Mutating a nanobody against a DUF5640 domain-containing protein

The nanobody covered a largely hydrophobic patch of strands and loops on its target, a DUF5640 domain-containing protein from Gammaproteobacteria. Phenylalanine rings lay there among aliphatic side chains, with polar groups nearby. All structures and outcomes described here were predicted by computation, and none was measured in an experiment.

Target sequence: MNHLTRSYKLFAVVCLSAFLFACASTPNYSEYILGQWDTEISGFPITLEYSDTEISVIGFGQSIPYVLEGNTISFEFQGMQVSTIEIVSDNEMVHTNTTTQAEQTMKRKL

Starting nanobody: QVQLVESGGGLVQAGGSLRLSCAASGSIANAFLVGWYRQAPGKQRELVAAILLSGILNYADSVKGRFTLSRDNAKNTVYLQMNSLKPEDTAVYYCNVYFNQDYWGQGTQVTVSS

Predicted starting complex, target first:
Amino acid sequence: MNHLTRSYKLFAVVCLSAFLFACASTPNYSEYILGQWDTEISGFPITLEYSDTEISVIGFGQSIPYVLEGNTISFEFQGMQVSTIEIVSDNEMVHTNTTTQAEQTMKRKL
Amino acid sequence: QVQLVESGGGLVQAGGSLRLSCAASGSIANAFLVGWYRQAPGKQRELVAAILLSGILNYADSVKGRFTLSRDNAKNTVYLQMNSLKPEDTAVYYCNVYFNQDYWGQGTQVTVSS
């Protein structure tokens, strides 16, 4: 065993630990929100679909672009809508509108 | 900001009919959702009938075939035709319009006597 071999092994362990720690410290909201989510608007059931760039309501035939910065999502729908996202579980999130404080619970459609 | 005023409620015998109207102070043509809700004493407000901007309709199971939602966008008015009324339909009925938030009327009382 030589000096270079020990240094390489120690360096690889430290880098891997740093990557795992960084990944564990911050949710990836952009990957988390992708797919279909069941929710309600005023008690009316709807399904939302999030792509990497757009939101749509299933059955409407149109998509709206969104911007996601950290846990904050924004899009233009009859005025600028800005919400914060709370991850409750792998299959449940809550959006809170920053202007009205209205909460909207969304459950991942499996 | 839109204001909503319900009318047409009252006392009616079971099997009777009522027509509720909801007058809006401005255009509702672009509302994401327009509908009628009701709240009986001690219960949560529940959806009775609503229509999305896409044209998708939803009626509560308890009112299907008896109640009909309609709208007249030129008059900024939403209607609920209620036929074959039952005592279980007794509630305060609310008009709702959703653009990016809810707008509610003050409600109109419907009382169905046996």

Residues are numbered sequentially along each chain, not by an antibody scheme. Each variant was made from the best design so far and compared with it.

Variant 1. L33N+F99H changed two binder loops. In CDR1, L33 had rested against target I41 and F44, while F99 in CDR3 had leaned on target Q78. The variant ranked far lower and could not be placed reliably on the target. A polar amide probably suited the leucine's hydrophobic neighbours poorly, although either mutation could have been responsible.

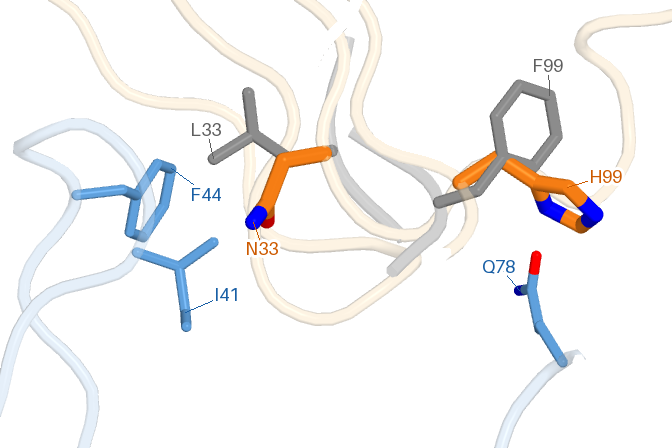
L33N+F99H laid onto the earlier pose, with old side chains in gray, new ones in orange and target I41, F44 and Q78 in blue. These views use one predicted model apiece and draw its polar contacts as dashes; some don't hold up in repeat predictions, and the text doesn't count them.

Variant 2. S54N lengthened a CDR2 serine that lay against target F60. Predicted affinity fell sharply. No dependable binding arrangement emerged, so there were no contacts to explain why asparagine fared badly in the starting sequence.

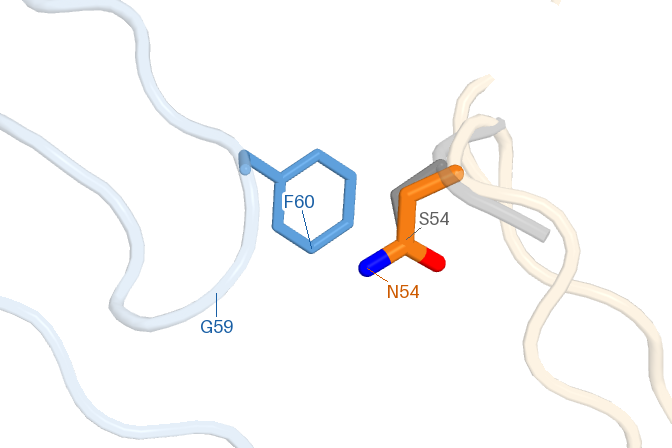
S54N beside target G59 and F60.

Variant 3. N30I+N96S+N100I replaced three asparagines. N30 in CDR1 had hydrogen-bonded through its backbone to target Q78. In CDR3, N96 had grazed target S42, and N100 had bonded to the backbone of target Q78 while contacting Q81. The combination came out far behind in the prediction, with its position uncertain. Isoleucine has no side-chain group for hydrogen bonding, making position 100 a plausible but unisolated cause.

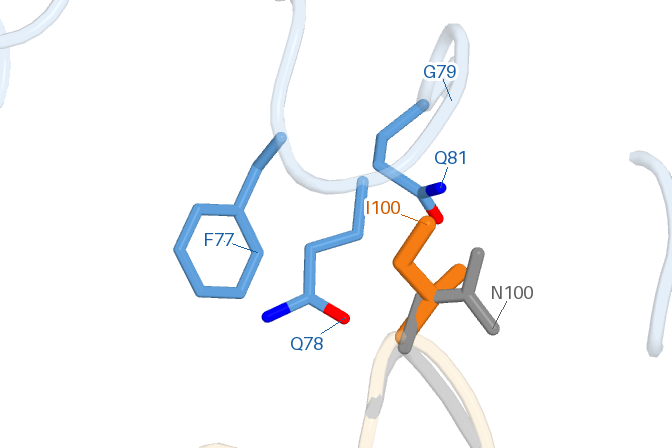
N100I laid onto the earlier pose, near target F77, Q78, G79 and Q81.

Variant 4. L57D+N58K put opposite charges side by side in CDR2, where L57 had only brushed target F44 and N58 had sat against it. Predicted affinity rose, and both mutations were carried forward. D57 stayed peripheral, while K58 kept the contact with target F44 and also reached P45. Lysine's long hydrocarbon stem may have covered more of these two rings, though its effect was not separated from that of the aspartate.

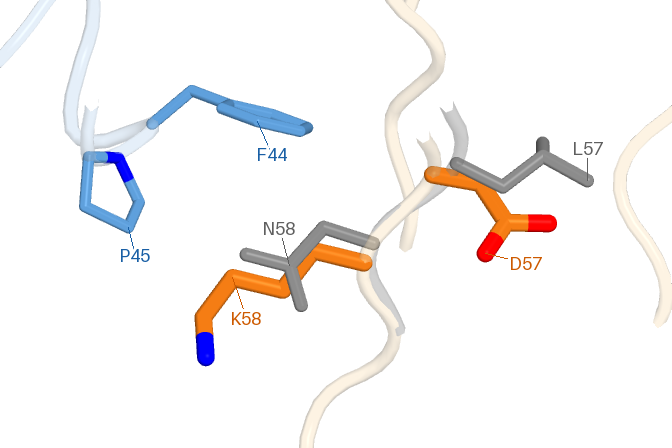
L57D+N58K with target F44 and P45.

Variant 5. S54T+N96V introduced branched side chains at the serine touching target F60 and the asparagine skimming target S42. The result was a large predicted loss. T54 still met target F60 and V96 remained marginal, but the nanobody shifted. Its I56 moved from target F44 to F60, its F32 lost target V57, and its framework Y37 traded packing against target S42 for contact with G43 and a bond to the F44 backbone. Extra bulk at position 54 may have contributed to the displacement.

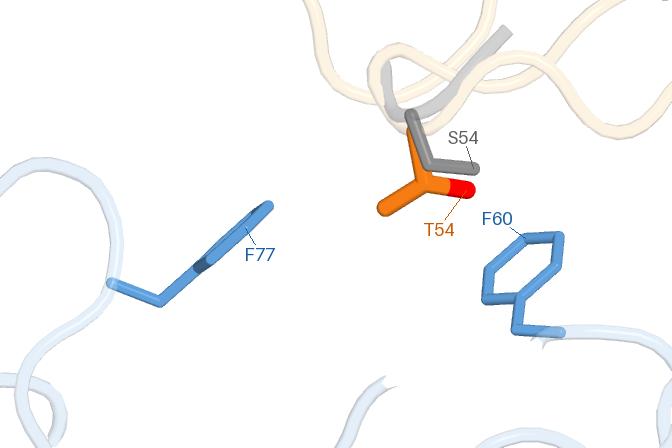
S54T near target F60 and F77, with the old binder laid onto the new pose.

Variant 6. D57I exchanged the aspartate at the fringe of target F44 for a branched hydrophobic residue. This ranked far lower, and the complex could not be modelled with confidence. The faint original contact did not explain so large an effect, which may have arisen from the shape or solvation of CDR2.

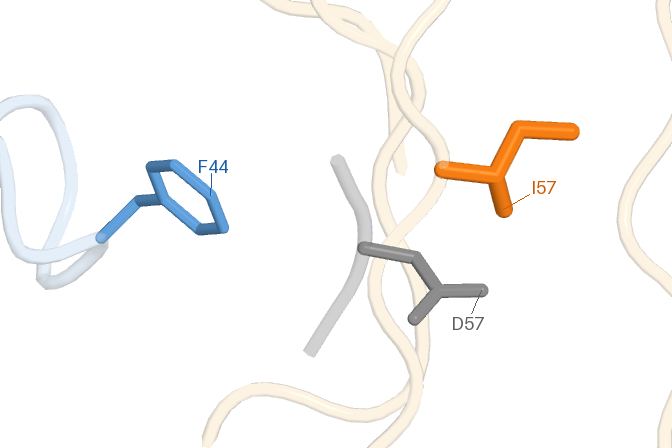
D57I next to target F44.

Variant 7. S54R put a long, positively charged side chain in place of the serine beside target F60. Predicted affinity was much lower. R54 made only glancing contact with target F60 and Q62. Binder L53 and I56 settled onto target F60, but I56 left target F44, and binder F32 lost target V57 and F60. Accommodating arginine seemed to disturb the surrounding hydrophobic fit.

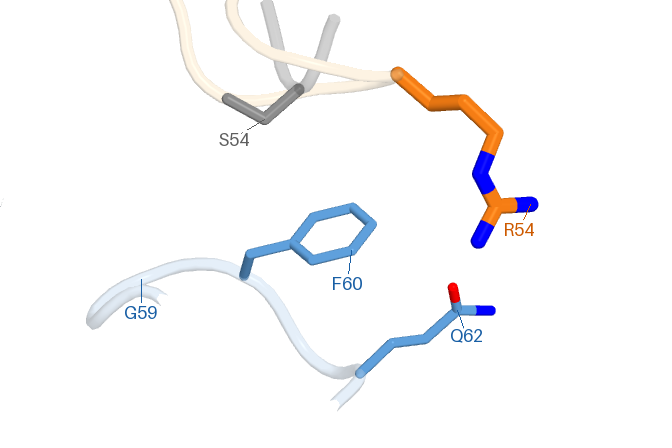
S54R with target G59, F60 and Q62.

Variant 8. S54G removed the same serine's side chain from its place against target F60. The variant came out far behind in the prediction. G54 scarcely reached that ring, and the binder's framework L47 lost target F44. Glycine probably offered too little surface and may have loosened the loop.

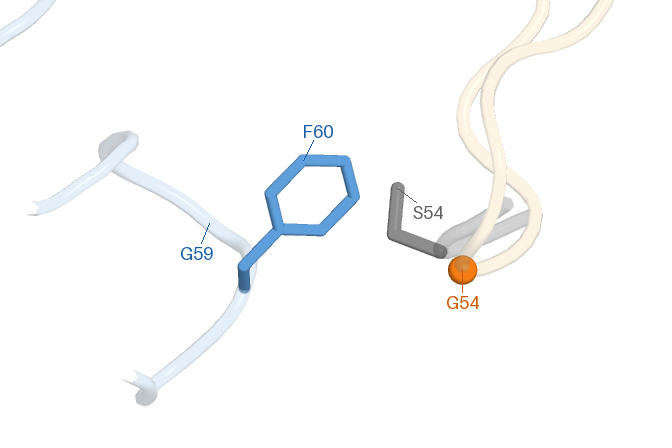
S54G alongside target G59 and F60.

Variant 9. I51K+D57N altered two CDR2 residues that had only marginal contact with target F44. Predicted affinity was essentially unchanged, and the mutations were not kept. Both new residues remained just as peripheral. Unless their effects cancelled, this suggested that position 57 did not need a negative charge.

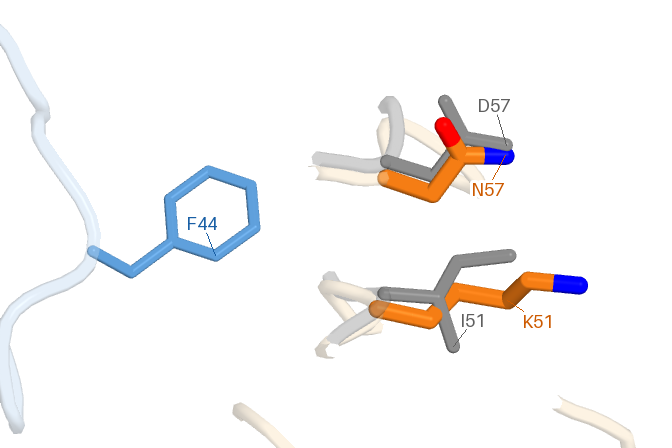
I51K+D57N near target F44.

Variant 10. V34A+I56R+F99Y touched all three CDRs. V34 had made no lasting contact with the target, I56 had lain against target F44, and F99 against target Q78. The variant ranked higher and became the best design so far. R56 formed a hydrogen bond to the backbone of target P45, Y99 retained target Q78, and A34 stayed out of the interface. Arginine's reach and ability to donate to a backbone carbonyl offered a likely explanation, but the gain belonged to the three mutations together.

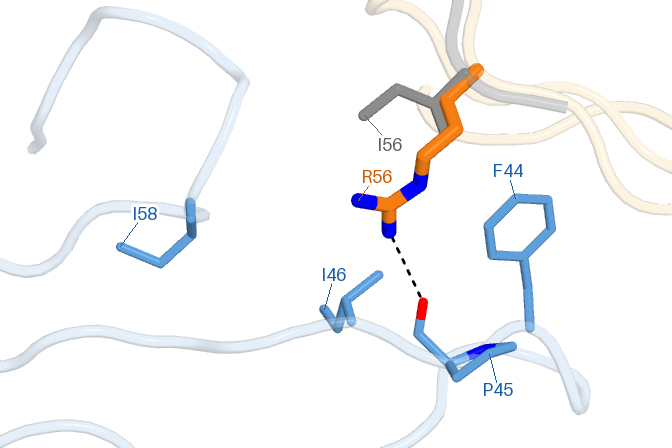
I56R among target F44, P45, I46 and I58.

Variant 11. R56G+N96G+Y99R replaced the arginine bonded to target P45, the asparagine at the edge of target S42 and the tyrosine on target Q78. A large predicted loss followed, leaving no trustworthy placement. Removing a hydrogen-bond donor and an aromatic ring while adding two flexible glycines could have weakened both CDR2 and CDR3.

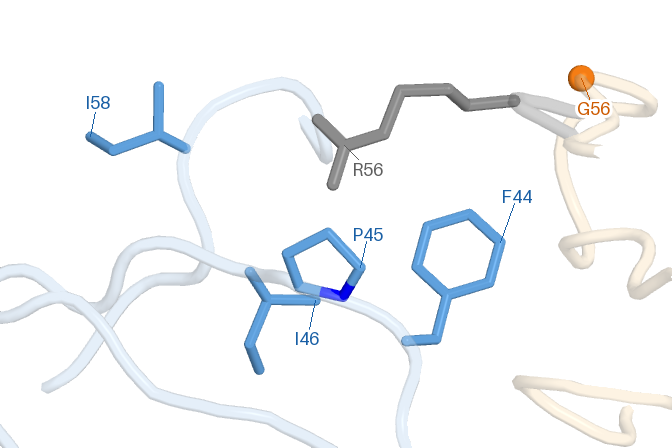
R56G laid onto the earlier pose, with target F44, P45, I46 and I58.

Variant 12. S54N+R56I+D57I reworked CDR2, where S54 had touched target F60, R56 had bonded to target P45 and D57 had brushed target F44. Predicted affinity fell. N54 maintained contact with target F60, but I56 merely grazed target F44 and I57 had no consistent partner. Loss of the arginine's bond was a plausible cause, as was D57I, which had been unfavorable alone.

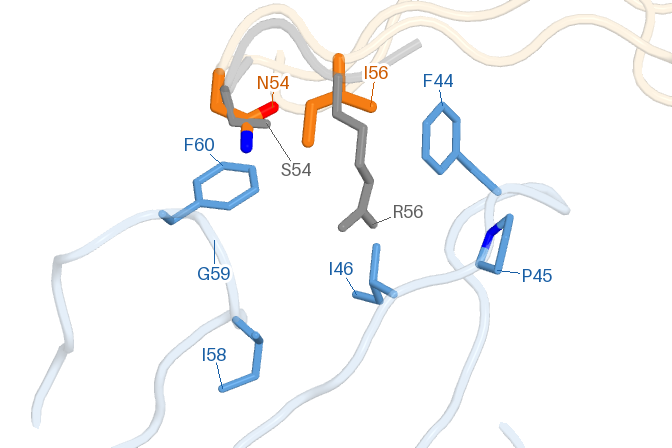
S54N+R56I with target F44, P45, I46, I58, G59 and F60.

Variant 13. L33A+L53Y+D57N shortened the leucine against target I41 and F44, enlarged a CDR2 leucine then resting on target F60, and neutralized the aspartate near target F44. It ranked far lower. The nanobody adopted a different pose, with A33 on target V88, Y53 just reaching target E86 and N57 lacking a steady contact. As in variant 1, replacing L33 may have removed a hydrophobic anchor, although neither variant tested this alone.

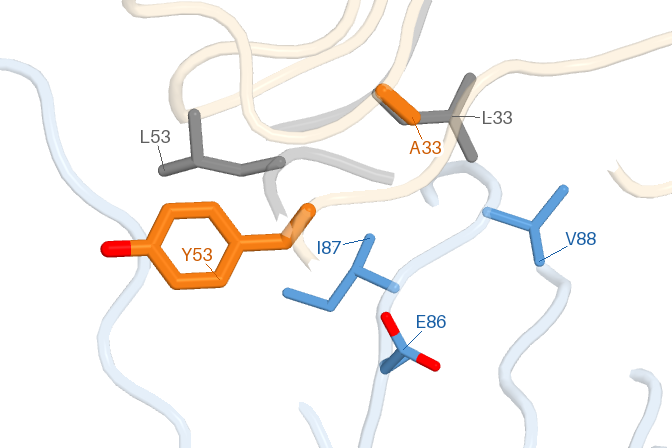
L33A+L53Y near target E86, I87 and V88, with the old binder laid onto the new pose.

Variant 14. Y99D swapped the CDR3 ring lying against target Q78 for a short acidic side chain. Predicted affinity fell steeply. D99 hardly met target Q78, and neighbouring binder N100 lost its bond to that residue's backbone, also exchanging its packing against target Q81 for a hydrogen bond. The ring probably both covered the glutamine and helped position the loop.

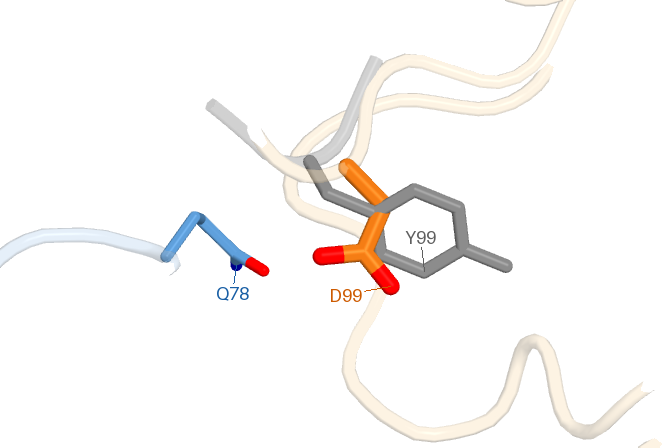
Y99D beside target Q78.

Variant 15. S54N again replaced the serine against target F60, now in a design carrying the mutations of variants 4 and 10. It came out ahead in the prediction and was kept. N54 preserved contact with target F60 and added a hydrogen bond to the backbone of target G59, while binder L33 gained target S42. The same mutation had brought a large predicted loss in variant 2, so its value depended on the surrounding sequence. The intervening changes may have positioned CDR2 so that the amide could reach its partner.

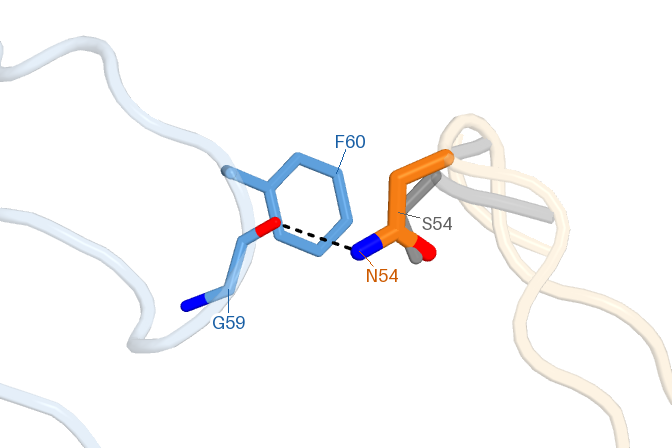
S54N with target G59 and F60.

Variant 16. L52P+R56G changed the CDR2 leucine bridging target F44 and F60, along with the arginine that now lay along target F44 while bonding to P45. Predicted affinity was far lower. P52 reached only target F60, and G56 had no stable contact. Binder N54 also lost its bond to target G59, and binder L33 lost target S42. Shorter side chains and altered backbone flexibility probably both contributed.

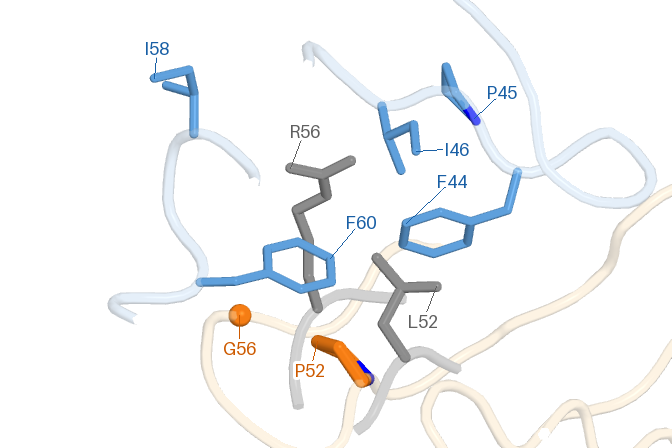
L52P+R56G with target F44, P45, I46, I58 and F60.

Variant 17. F32H+R56K+Q101E altered one residue in each CDR. F32 had nestled among target I41, V57, F60 and F77, R56 had engaged target F44 and P45, and Q101 had skimmed target T100. The variant ranked much lower, with no convincing bound arrangement. Placing the more polar histidine in a hydrophobic cluster was a likely cause, though lysine might also have failed to reproduce the arginine's bond.

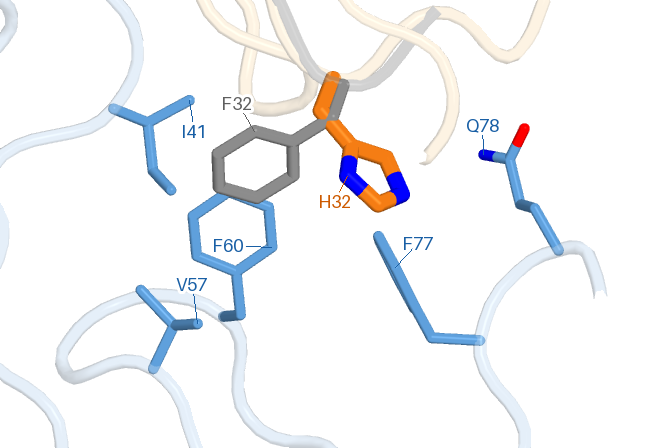
F32H laid onto the earlier pose, amid target I41, V57, F60, F77 and Q78.

Variant 18. L52F substituted an aromatic ring for the leucine spanning target F44 and F60. The predicted loss was large. F52 still touched both rings and binder D102 gained packing against target S42, but binder R56 lost its bond to target P45, binder K58 lost contact with that proline, and binder N100 lost its bond to target Q78. The larger residue apparently kept its own contacts at the expense of the wider fit.

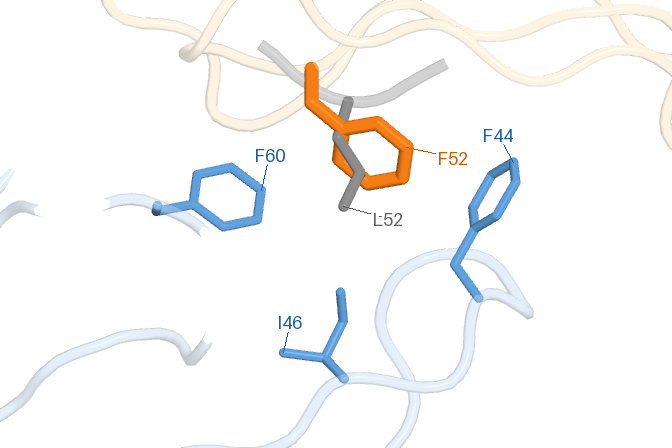
L52F beside target F44, I46 and F60.

The best design overall was variant 15, carrying V34A+S54N+I56R+L57D+N58K+F99Y. It ranked far higher than the starting nanobody, and its interface was predicted with confidence.

Final nanobody: QVQLVESGGGLVQAGGSLRLSCAASGSIANAFLAGWYRQAPGKQRELVAAILLNGRDKYADSVKGRFTLSRDNAKNTVYLQMNSLKPEDTAVYYCNVYYNQDYWGQGTQVTVSS

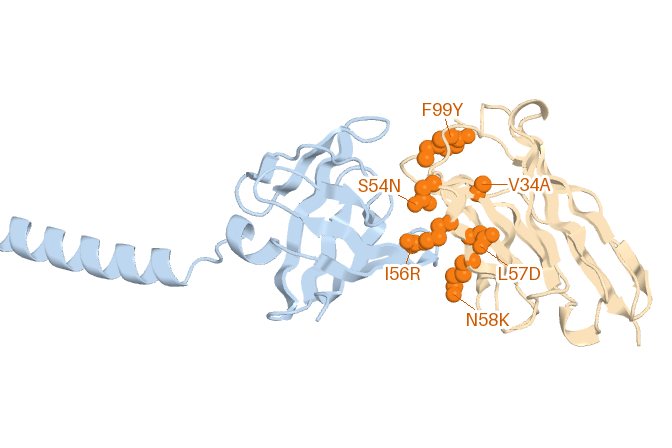
The final complex, with the target in pale blue, the binder in pale orange and side chains that differ from the start as orange spheres.

For this target, the predictions favored a closely fitted hydrophobic center. Binder F32 occupied the cluster of target I41, V57, F60 and F77, binder L33 covered target I41 and F44, and a leucine at binder position 52 bridged target F44 and F60. Binder L47 and A50 added cover for target F44, as binder Y98 did for target I41.

Around that center, they favored hydrogen bonds to the target backbone, from binder Y37, N54, R56 and N100 to target S42, G59, P45 and Q78, respectively. The preferred binders also had a long side chain at 58, an aromatic ring at 99 and a polar residue at 57. Position 54 was exacting, with asparagine helping only after other mutations were in place.

The predictions argued against phenylalanine at binder position 52, glycine or arginine at 54, isoleucine at 57 and aspartate at 99. Combined mutations also cautioned, less directly, against small or polar residues at 32 and 33 and against giving up the arginine at 56.